The target is a bacterial FMN-binding domain-containing protein.

Target sequence: MKKLIIAIATLTLGTALMANTTTGSGEGYNGDILVEVTRDGDKITAVEVVDHSDTPGIAKRAISRVTGAIIEAQSTEVDTVAGATYTSEGIIQAVEDALSK

Starting binder sequence: SEEEEREEEEERAFRRAKRAIQRLIIPVLRRIKRAIHAALKSVQGGPPSAEARIIVQIILNAINARIWARIEPRLRRIVRRIFQQ

Co-folded model of the target and the binder:
Amino acid sequence: MKKLIIAIATLTLGTALMANTTTGSGEGYNGDILVEVTRDGDKITAVEVVDHSDTPGIAKRAISRVTGAIIEAQSTEVDTVAGATYTSEGIIQAVEDALSK
Amino acid sequence: SEEEEREEEEERAFRRAKRAIQRLIIPVLRRIKRAIHAALKSVQGGPPSAEARIIVQIILNAINARIWARIEPRLRRIVRRIFQQ
């Protein structure tokens, strides 16, 4: 009896605490960039790039700066990173795609 | 303050305009990238190496930066005039 009640409460609490996470894709330099965007209501709380094939050094700069800028601005209306135009655009496009869902 | 709100709106309009223009430029740069890759494939008999793709990416990023060096100051002036009128 106690284990079942705890299991139901844990599942109910876990479901209620799950943030809305959606995926999106955009075209980078060497292929698609996939992101996961997590929201709490209207607030973007996380932007994670989960897959890309772009040049590692260039991509690392774009990922760090663009995802941070989107969270700070609470908007995809952010600049591309100099020297990483394609990767930046792909990330922005991917986040816009994720937010449309 | 009202002045701070107006400046924030101007900056948002500027960023929105930049994004709209960048979305027009990117397809052109992608066509150039494809043309360069096709030319390299024709000369080398196969797809460009990872190193060649990186060099092309650096060149295309530099081209984008040169385009924006010309556009950005003019765009800033246009947006500022709209918000000051």

All structures and binding effects described here come from computation, and none has been measured in a laboratory.

## Variant 1: positions 19, 26 and 61

Problem: Each variant is compared with the reference, the best design so far, initially the starting binder. Binder R19 forms a salt bridge with target E89 and rests against E77 and I92. Binder I26 touches target E89, and binder N61 hydrogen-bonds to target G83 and T85. What does R19→M + I26→W + N61→H do?

Solution: The combination is predicted to be strongly damaging, and the binder has no reliable placement. Lost charge pairing or crowding by the new rings could be responsible, but their effects cannot be separated.

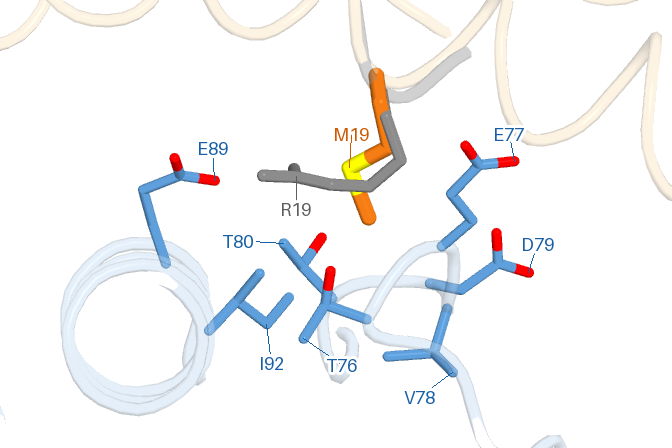
Binder R19→M on the reference pose near target E77, E89 and I92, with the old side chain gray, the new one orange and target residues blue. Throughout, dashed lines are the polar contacts of just the one model drawn; the discussion ignores those that don't recur across predictions.

## Variant 2: positions 18, 23 and 26

Problem: Binder K18 and R23 form salt bridges with target D79 and E96, respectively, while binder I26 lies against target E89. How does K18→Q + R23→L + I26→V fare?

Solution: It is predicted to be severely damaging, with no dependable model of the complex. Removing positive charge opposite an acidic surface may contribute, as may the shorter reach of valine.

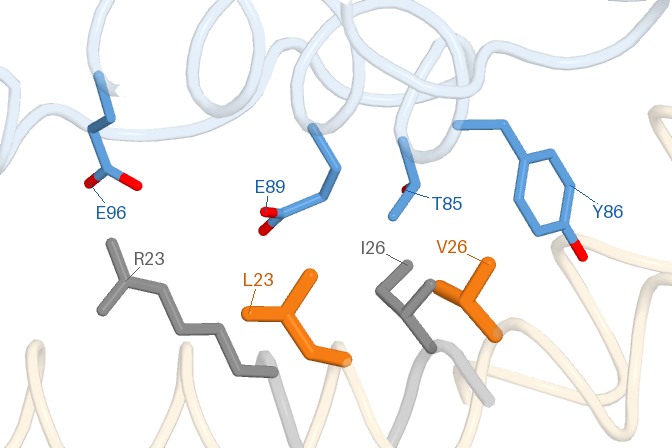
Binder I26→V and R23→L near target Y86, E89 and E96.

## Variant 3: positions 29, 30 and 60

Problem: Target Y86 hydrogen-bonds to the backbone of binder L29 and touches binder R30 and L60. R30 also pairs with target E27 and bonds to the backbone of E27 and G28. What follows from L29→K + R30→E + L60→S?

Solution: The prediction is strongly damaging, and the binder's position becomes uncertain. Plausibly Y86 loses its nonpolar surroundings while the new glutamate repels target E27, though no substitution is tested alone.

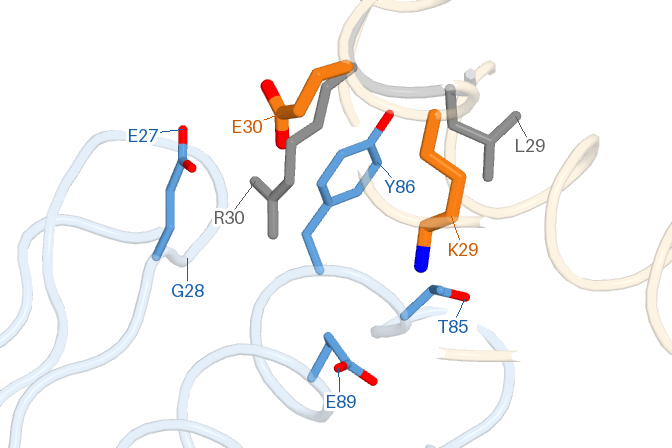
Binder R30→E and L29→K on the reference pose near target E27, G28 and Y86.

## Variant 4: position 57

Problem: Binder Q57, in the second helix, hydrogen-bonds to target T55, lies against Y29 and I58, and bonds to Y29 through its own backbone. What is the effect of Q57→P?

Solution: This one substitution is predicted to be very damaging, leaving no trustworthy pose. Proline lacks the amide hydrogen that a helix needs, so it probably distorts this stretch as well as giving up the bond to T55.

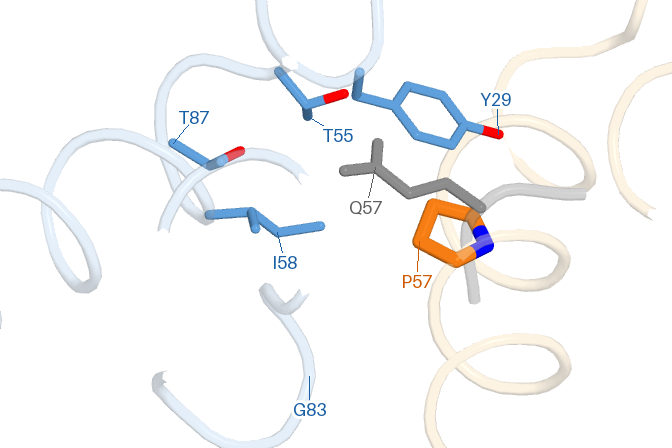
Binder Q57→P near target Y29, T55 and I58.

## Variant 5: position 53

Problem: Binder R53, in the second helix, reaches target Y29 through a backbone hydrogen bond. What happens with R53→H?

Solution: The substitution is predicted to be damaging, and the reference stays. The backbone bond survives, but binder N64 loses its packing against target T85. Binder R19, R23 and I26 gain contacts with target E96, E89 and Y86, respectively. The binder may have shifted a little, but the contacts do not clearly explain the decline.

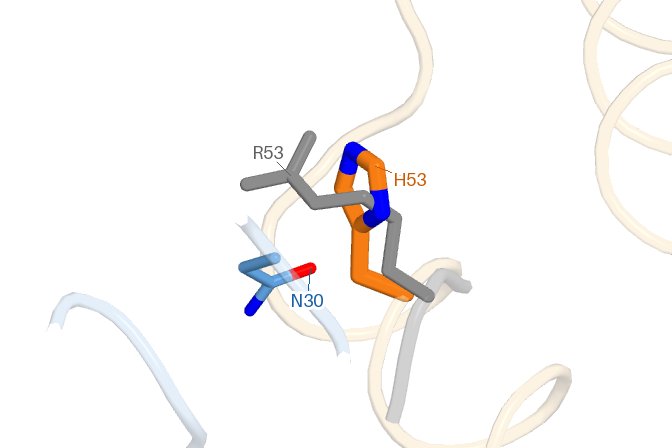
Binder R53→H near target N30.

## Variant 6: position 23

Problem: Binder R23, in the first helix, forms a salt bridge with target E96. What does R23→I do?

Solution: It is predicted to be advantageous, and this variant becomes the reference. I23 makes no lasting target contact, but binder R19 takes over the pairing with E96. Binder L29 now rests against target Y86, and binder R30 hydrogen-bonds to target Q93. The original bridge seems dispensable, and the benefit probably comes from how the neighbors settle.

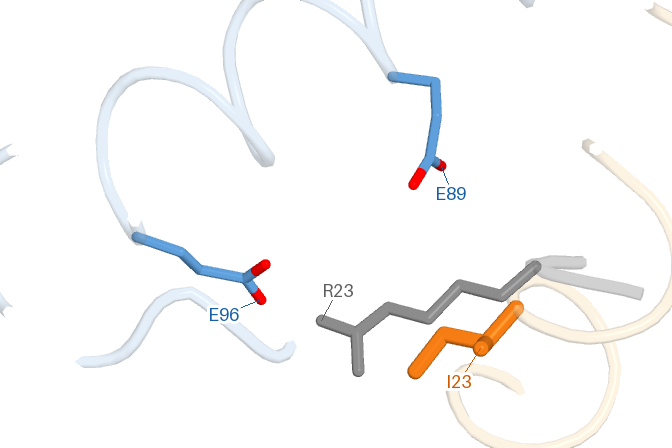
Binder R23→I near target E89 and E96.

## Variant 7: positions 30 and 65

Problem: Binder R30 pairs with target E27, hydrogen-bonds to its backbone and to Q93, and touches Y86. Binder A65 has no stable contact. How does R30→F + A65→D compare?

Solution: The pair is predicted to be strongly damaging, and no convincing complex emerges. Phenylalanine cannot make arginine's polar bonds, and aspartate adds negative charge, but this result cannot show that either residue is unsuitable in itself.

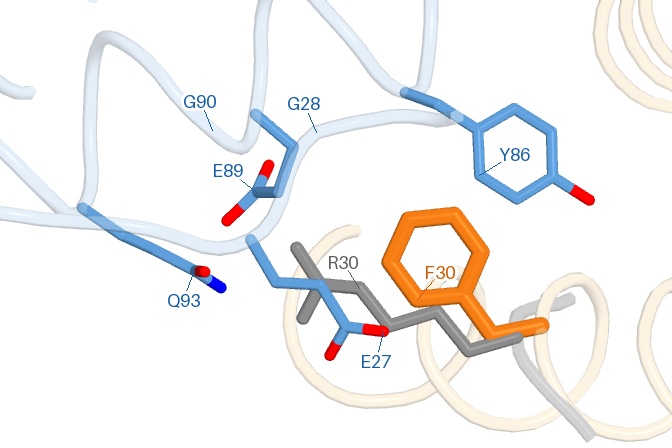
Binder R30→F on the reference pose near target E27, Y86 and Q93.

## Variant 8: position 19

Problem: Binder R19 now bridges to target E89 and E96 while lying against E77. What comes of R19→W?

Solution: Severe damage is predicted, with no reliable docking arrangement. Arginine's flexible chain and charged tip probably suit this acidic patch in a way that a rigid, neutral ring cannot.

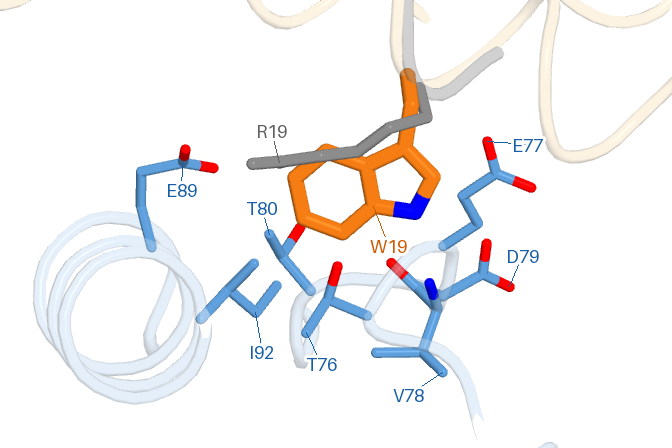
Binder R19→W on the reference pose near target E77, E89 and I92.

## Variant 9: position 61

Problem: Binder N61 hydrogen-bonds to the backbone of target G83 and T85 and nestles against G83 and A84. What is the effect of N61→R?

Solution: It is predicted to be highly damaging, and the binder loses its defined placement. A small amide can lie close to a loop and bond to its backbone, whereas arginine is probably too large. That would also fit the result of variant 1, which included histidine here.

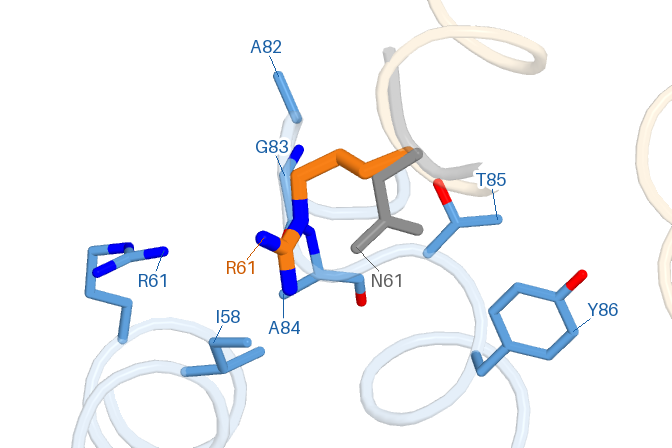
Binder N61→R on the reference pose near target G83, A84 and T85.

## Variant 10: positions 16 and 57

Problem: Binder R16 touches and pairs with target E77. Binder Q57 lies against target Y29 and I58, with its backbone bonded to Y29. How does R16→N + Q57→I fare?

Solution: Together they are predicted to be strongly damaging, and the pose is unresolved. Asparagine cannot keep the salt bridge, and branched, nonpolar isoleucine may fit poorly beside target Y29 and T55. Either could be the cause.

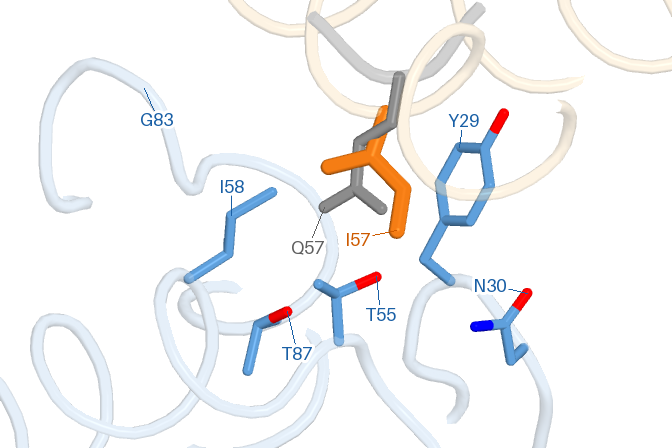
Binder Q57→I on the reference pose near target Y29, T55 and I58.

## Variant 11: positions 30, 57 and 68

Problem: Binder R30 engages target E27, Y86 and Q93, binder Q57 meets target Y29 and I58, and binder W68 has no consistent contact. What does R30→F + Q57→H + W68→K do?

Solution: This set is predicted to be advantageous and becomes the reference. F30 lies against target E27, G28 and Y86. H57 keeps the glutamine's contacts and hydrogen-bonds to target T55. K68 pairs with target D79 and bonds to the backbone of T80, although binder E72 now sits near the like-charged D79.

The new polar bonds may offset those lost with R30, which could explain the contrast with variant 7. No substitution can be credited alone.

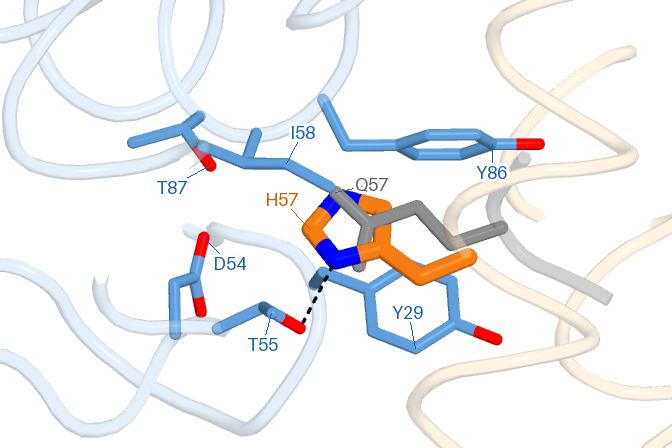
Binder Q57→H near target Y29, T55 and I58.

## Variant 12: positions 15 and 65

Problem: Binder R15 only grazes target E77, and binder A65 only brushes target G83. What follows from R15→M + A65→D?

Solution: The prediction is advantageous, so both substitutions enter the reference. M15 lies along target V78 and D79, while D65 touches target A82 and hydrogen-bonds to the backbone of G83. Binder R19 regains target I92 and binder N61 bonds to the backbone of target Y86, though binder K33 loses a salt bridge with target E27.

Closer contact with the target loop probably explains the gain. Both F30 and D65 from variant 7 are now present, so their effect evidently depends on the surrounding sequence.

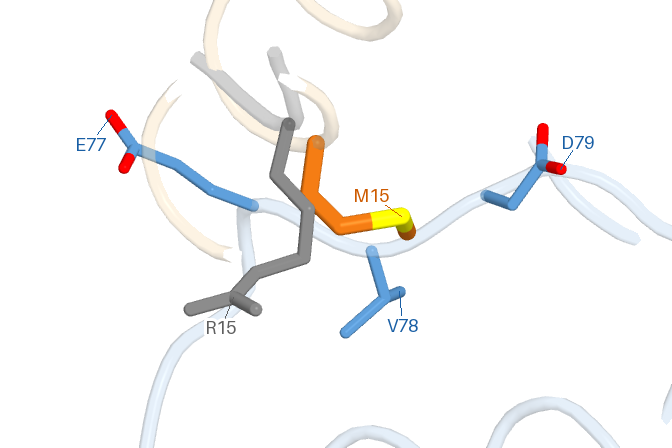
Binder R15→M near target E77, V78 and D79.

## Variant 13: position 78

Problem: Binder I78, in the second helix, has no persistent target contact. What happens with I78→A?

Solution: The substitution is predicted to be tolerated, with essentially no change, and is not carried forward. Alanine makes no lasting contact either, and probably preserves the helix.

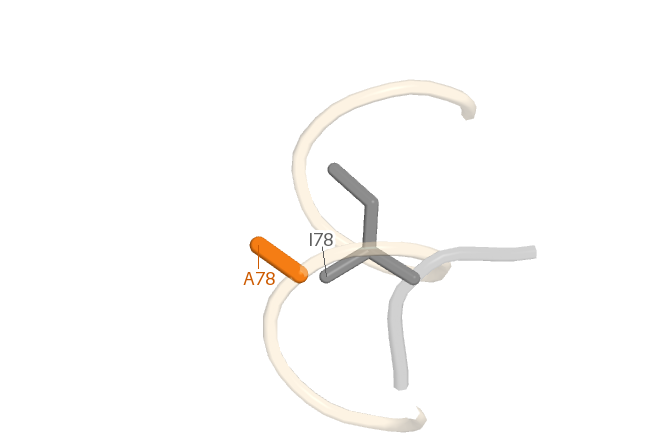
Binder I78→A, with no target residue close enough to draw.

## Variant 14: position 29

Problem: Binder L29 meets target Y86 with both its side chain and a backbone hydrogen bond. What is the effect of L29→P?

Solution: It is predicted to be severely damaging, with no credible pose. Proline probably disturbs the first helix where it holds Y86, while also removing leucine's nonpolar surface.

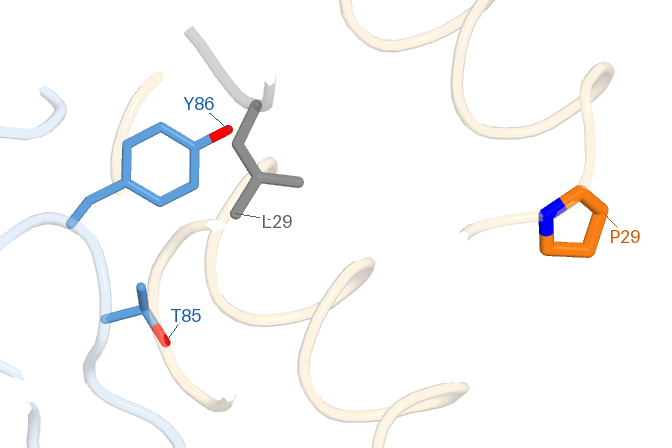
Binder L29→P on the reference pose near target T85 and Y86.

## Variant 15: positions 19 and 58

Problem: Binder R19 pairs with target E89 and rests against E77 and I92. Binder I58 makes faint contact with the target's own I58. How does R19→Q + I58→L compare?

Solution: A strongly damaging effect is predicted. L58 does settle against target I58, and Q19 touches target E77 and bonds to its backbone, but no longer engages E89 or I92. Binder N61 and K68 also lose their bonds to the backbone of target Y86 and T80, respectively. Given variant 8, losing arginine is the likelier cause.

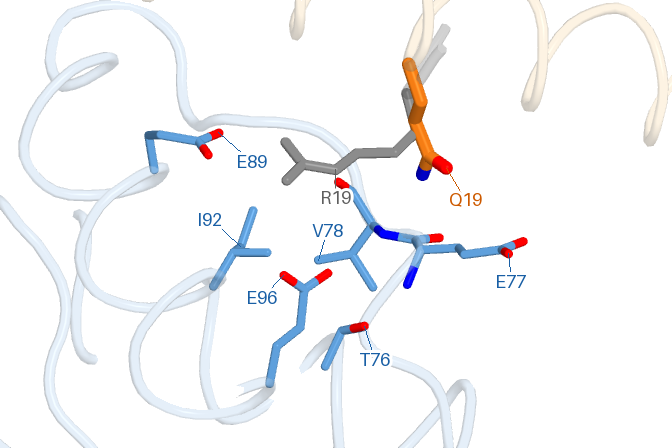
Binder R19→Q near target E77, E89 and I92.

## Variant 16: positions 15, 19 and 72

Problem: Binder M15 touches target V78 and D79, binder R19 engages target E77, E89 and I92, and binder E72 sits near the like-charged target D79. What does M15→W + R19→F + E72→Y do?

Solution: The trio is predicted to be damaging. W15 covers target E77, V78 and D79, and Y72 removes the repulsion without forming a stable contact. F19 keeps only E77, and binder N61 loses its bond to target Y86. Binder Q22, F30 and K33 gain contacts, but these apparently cannot make up for what is lost with R19.

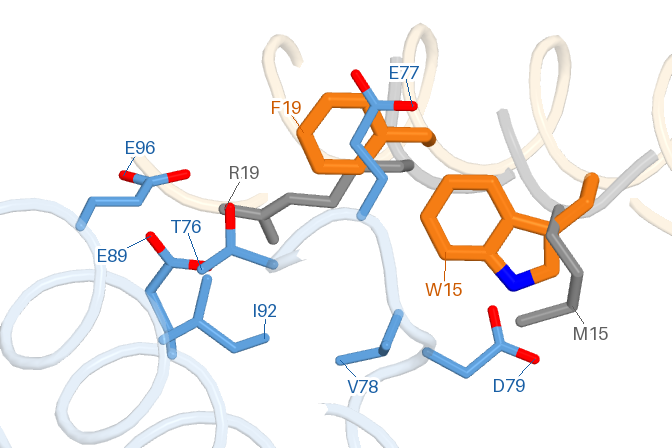
Binder R19→F and M15→W near target E77, V78, D79 and E89.

## Variant 17: position 26

Problem: Binder I26, in the first helix, touches only target E89. What comes of I26→M?

Solution: Methionine is predicted to be advantageous, and the variant becomes the reference. M26 spreads across target T85, Y86 and E89. Binder R19 gains target V78, while binder K68 loses its bond to the backbone of target T80. A flexible, unbranched chain probably follows this helical surface better than isoleucine. Tryptophan and valine appeared only in damaging combinations, so their own effects remain uncertain.

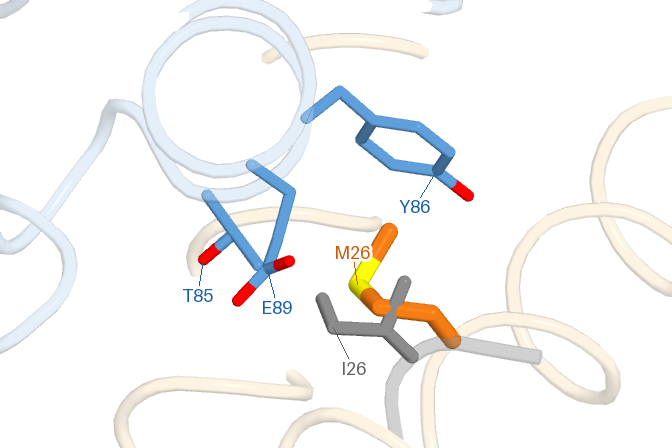
Binder I26→M near target T85, Y86 and E89.

## What the target favors

The best design is variant 17, which carries R15→M + R23→I + I26→M + R30→F + Q57→H + A65→D + W68→K. Its interface is modelled with confidence, and it is predicted to bind far better than the starting binder.

Final binder sequence: SEEEEREEEEERAFMRAKRAIQILIMPVLFRIKRAIHAALKSVQGGPPSAEARIIVHIILNAINDRIKARIEPRLRRIVRRIFQQ

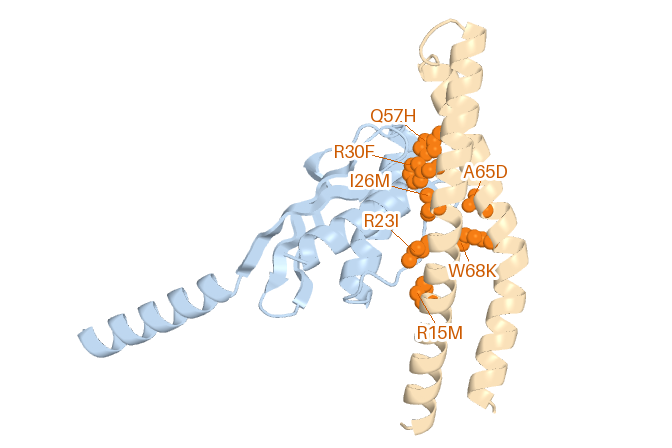
The final complex, with the target pale blue, the binder pale orange and side chains that differ from the start as orange spheres.

The predictions favor nonpolar side chains around target Y86, supplied by binder M26, L29, F30 and L60. Along the target loop, they favor a small amide at binder position 61, bonded to the backbone of G83 and T85, with binder N64 and D65 alongside. Binder H57 offers a polar ring to target Y29, T55 and I58, and binder M15 a flexible nonpolar chain to target V78, though each arrived with other substitutions.

Positive charge is favored at particular places. Every variant that replaced binder R19, the partner of target E89, is predicted to be worse. Binder K18 and K68 pair with target D79, whereas the salt bridge from position 23 appears expendable.

The predictions argue against proline at binder positions 29 and 57, histidine at 53, larger residues at 61 and neutral ones at 19. Substitutions tested only in groups deserve more caution, since residues from a damaging combination can prove useful in another setting.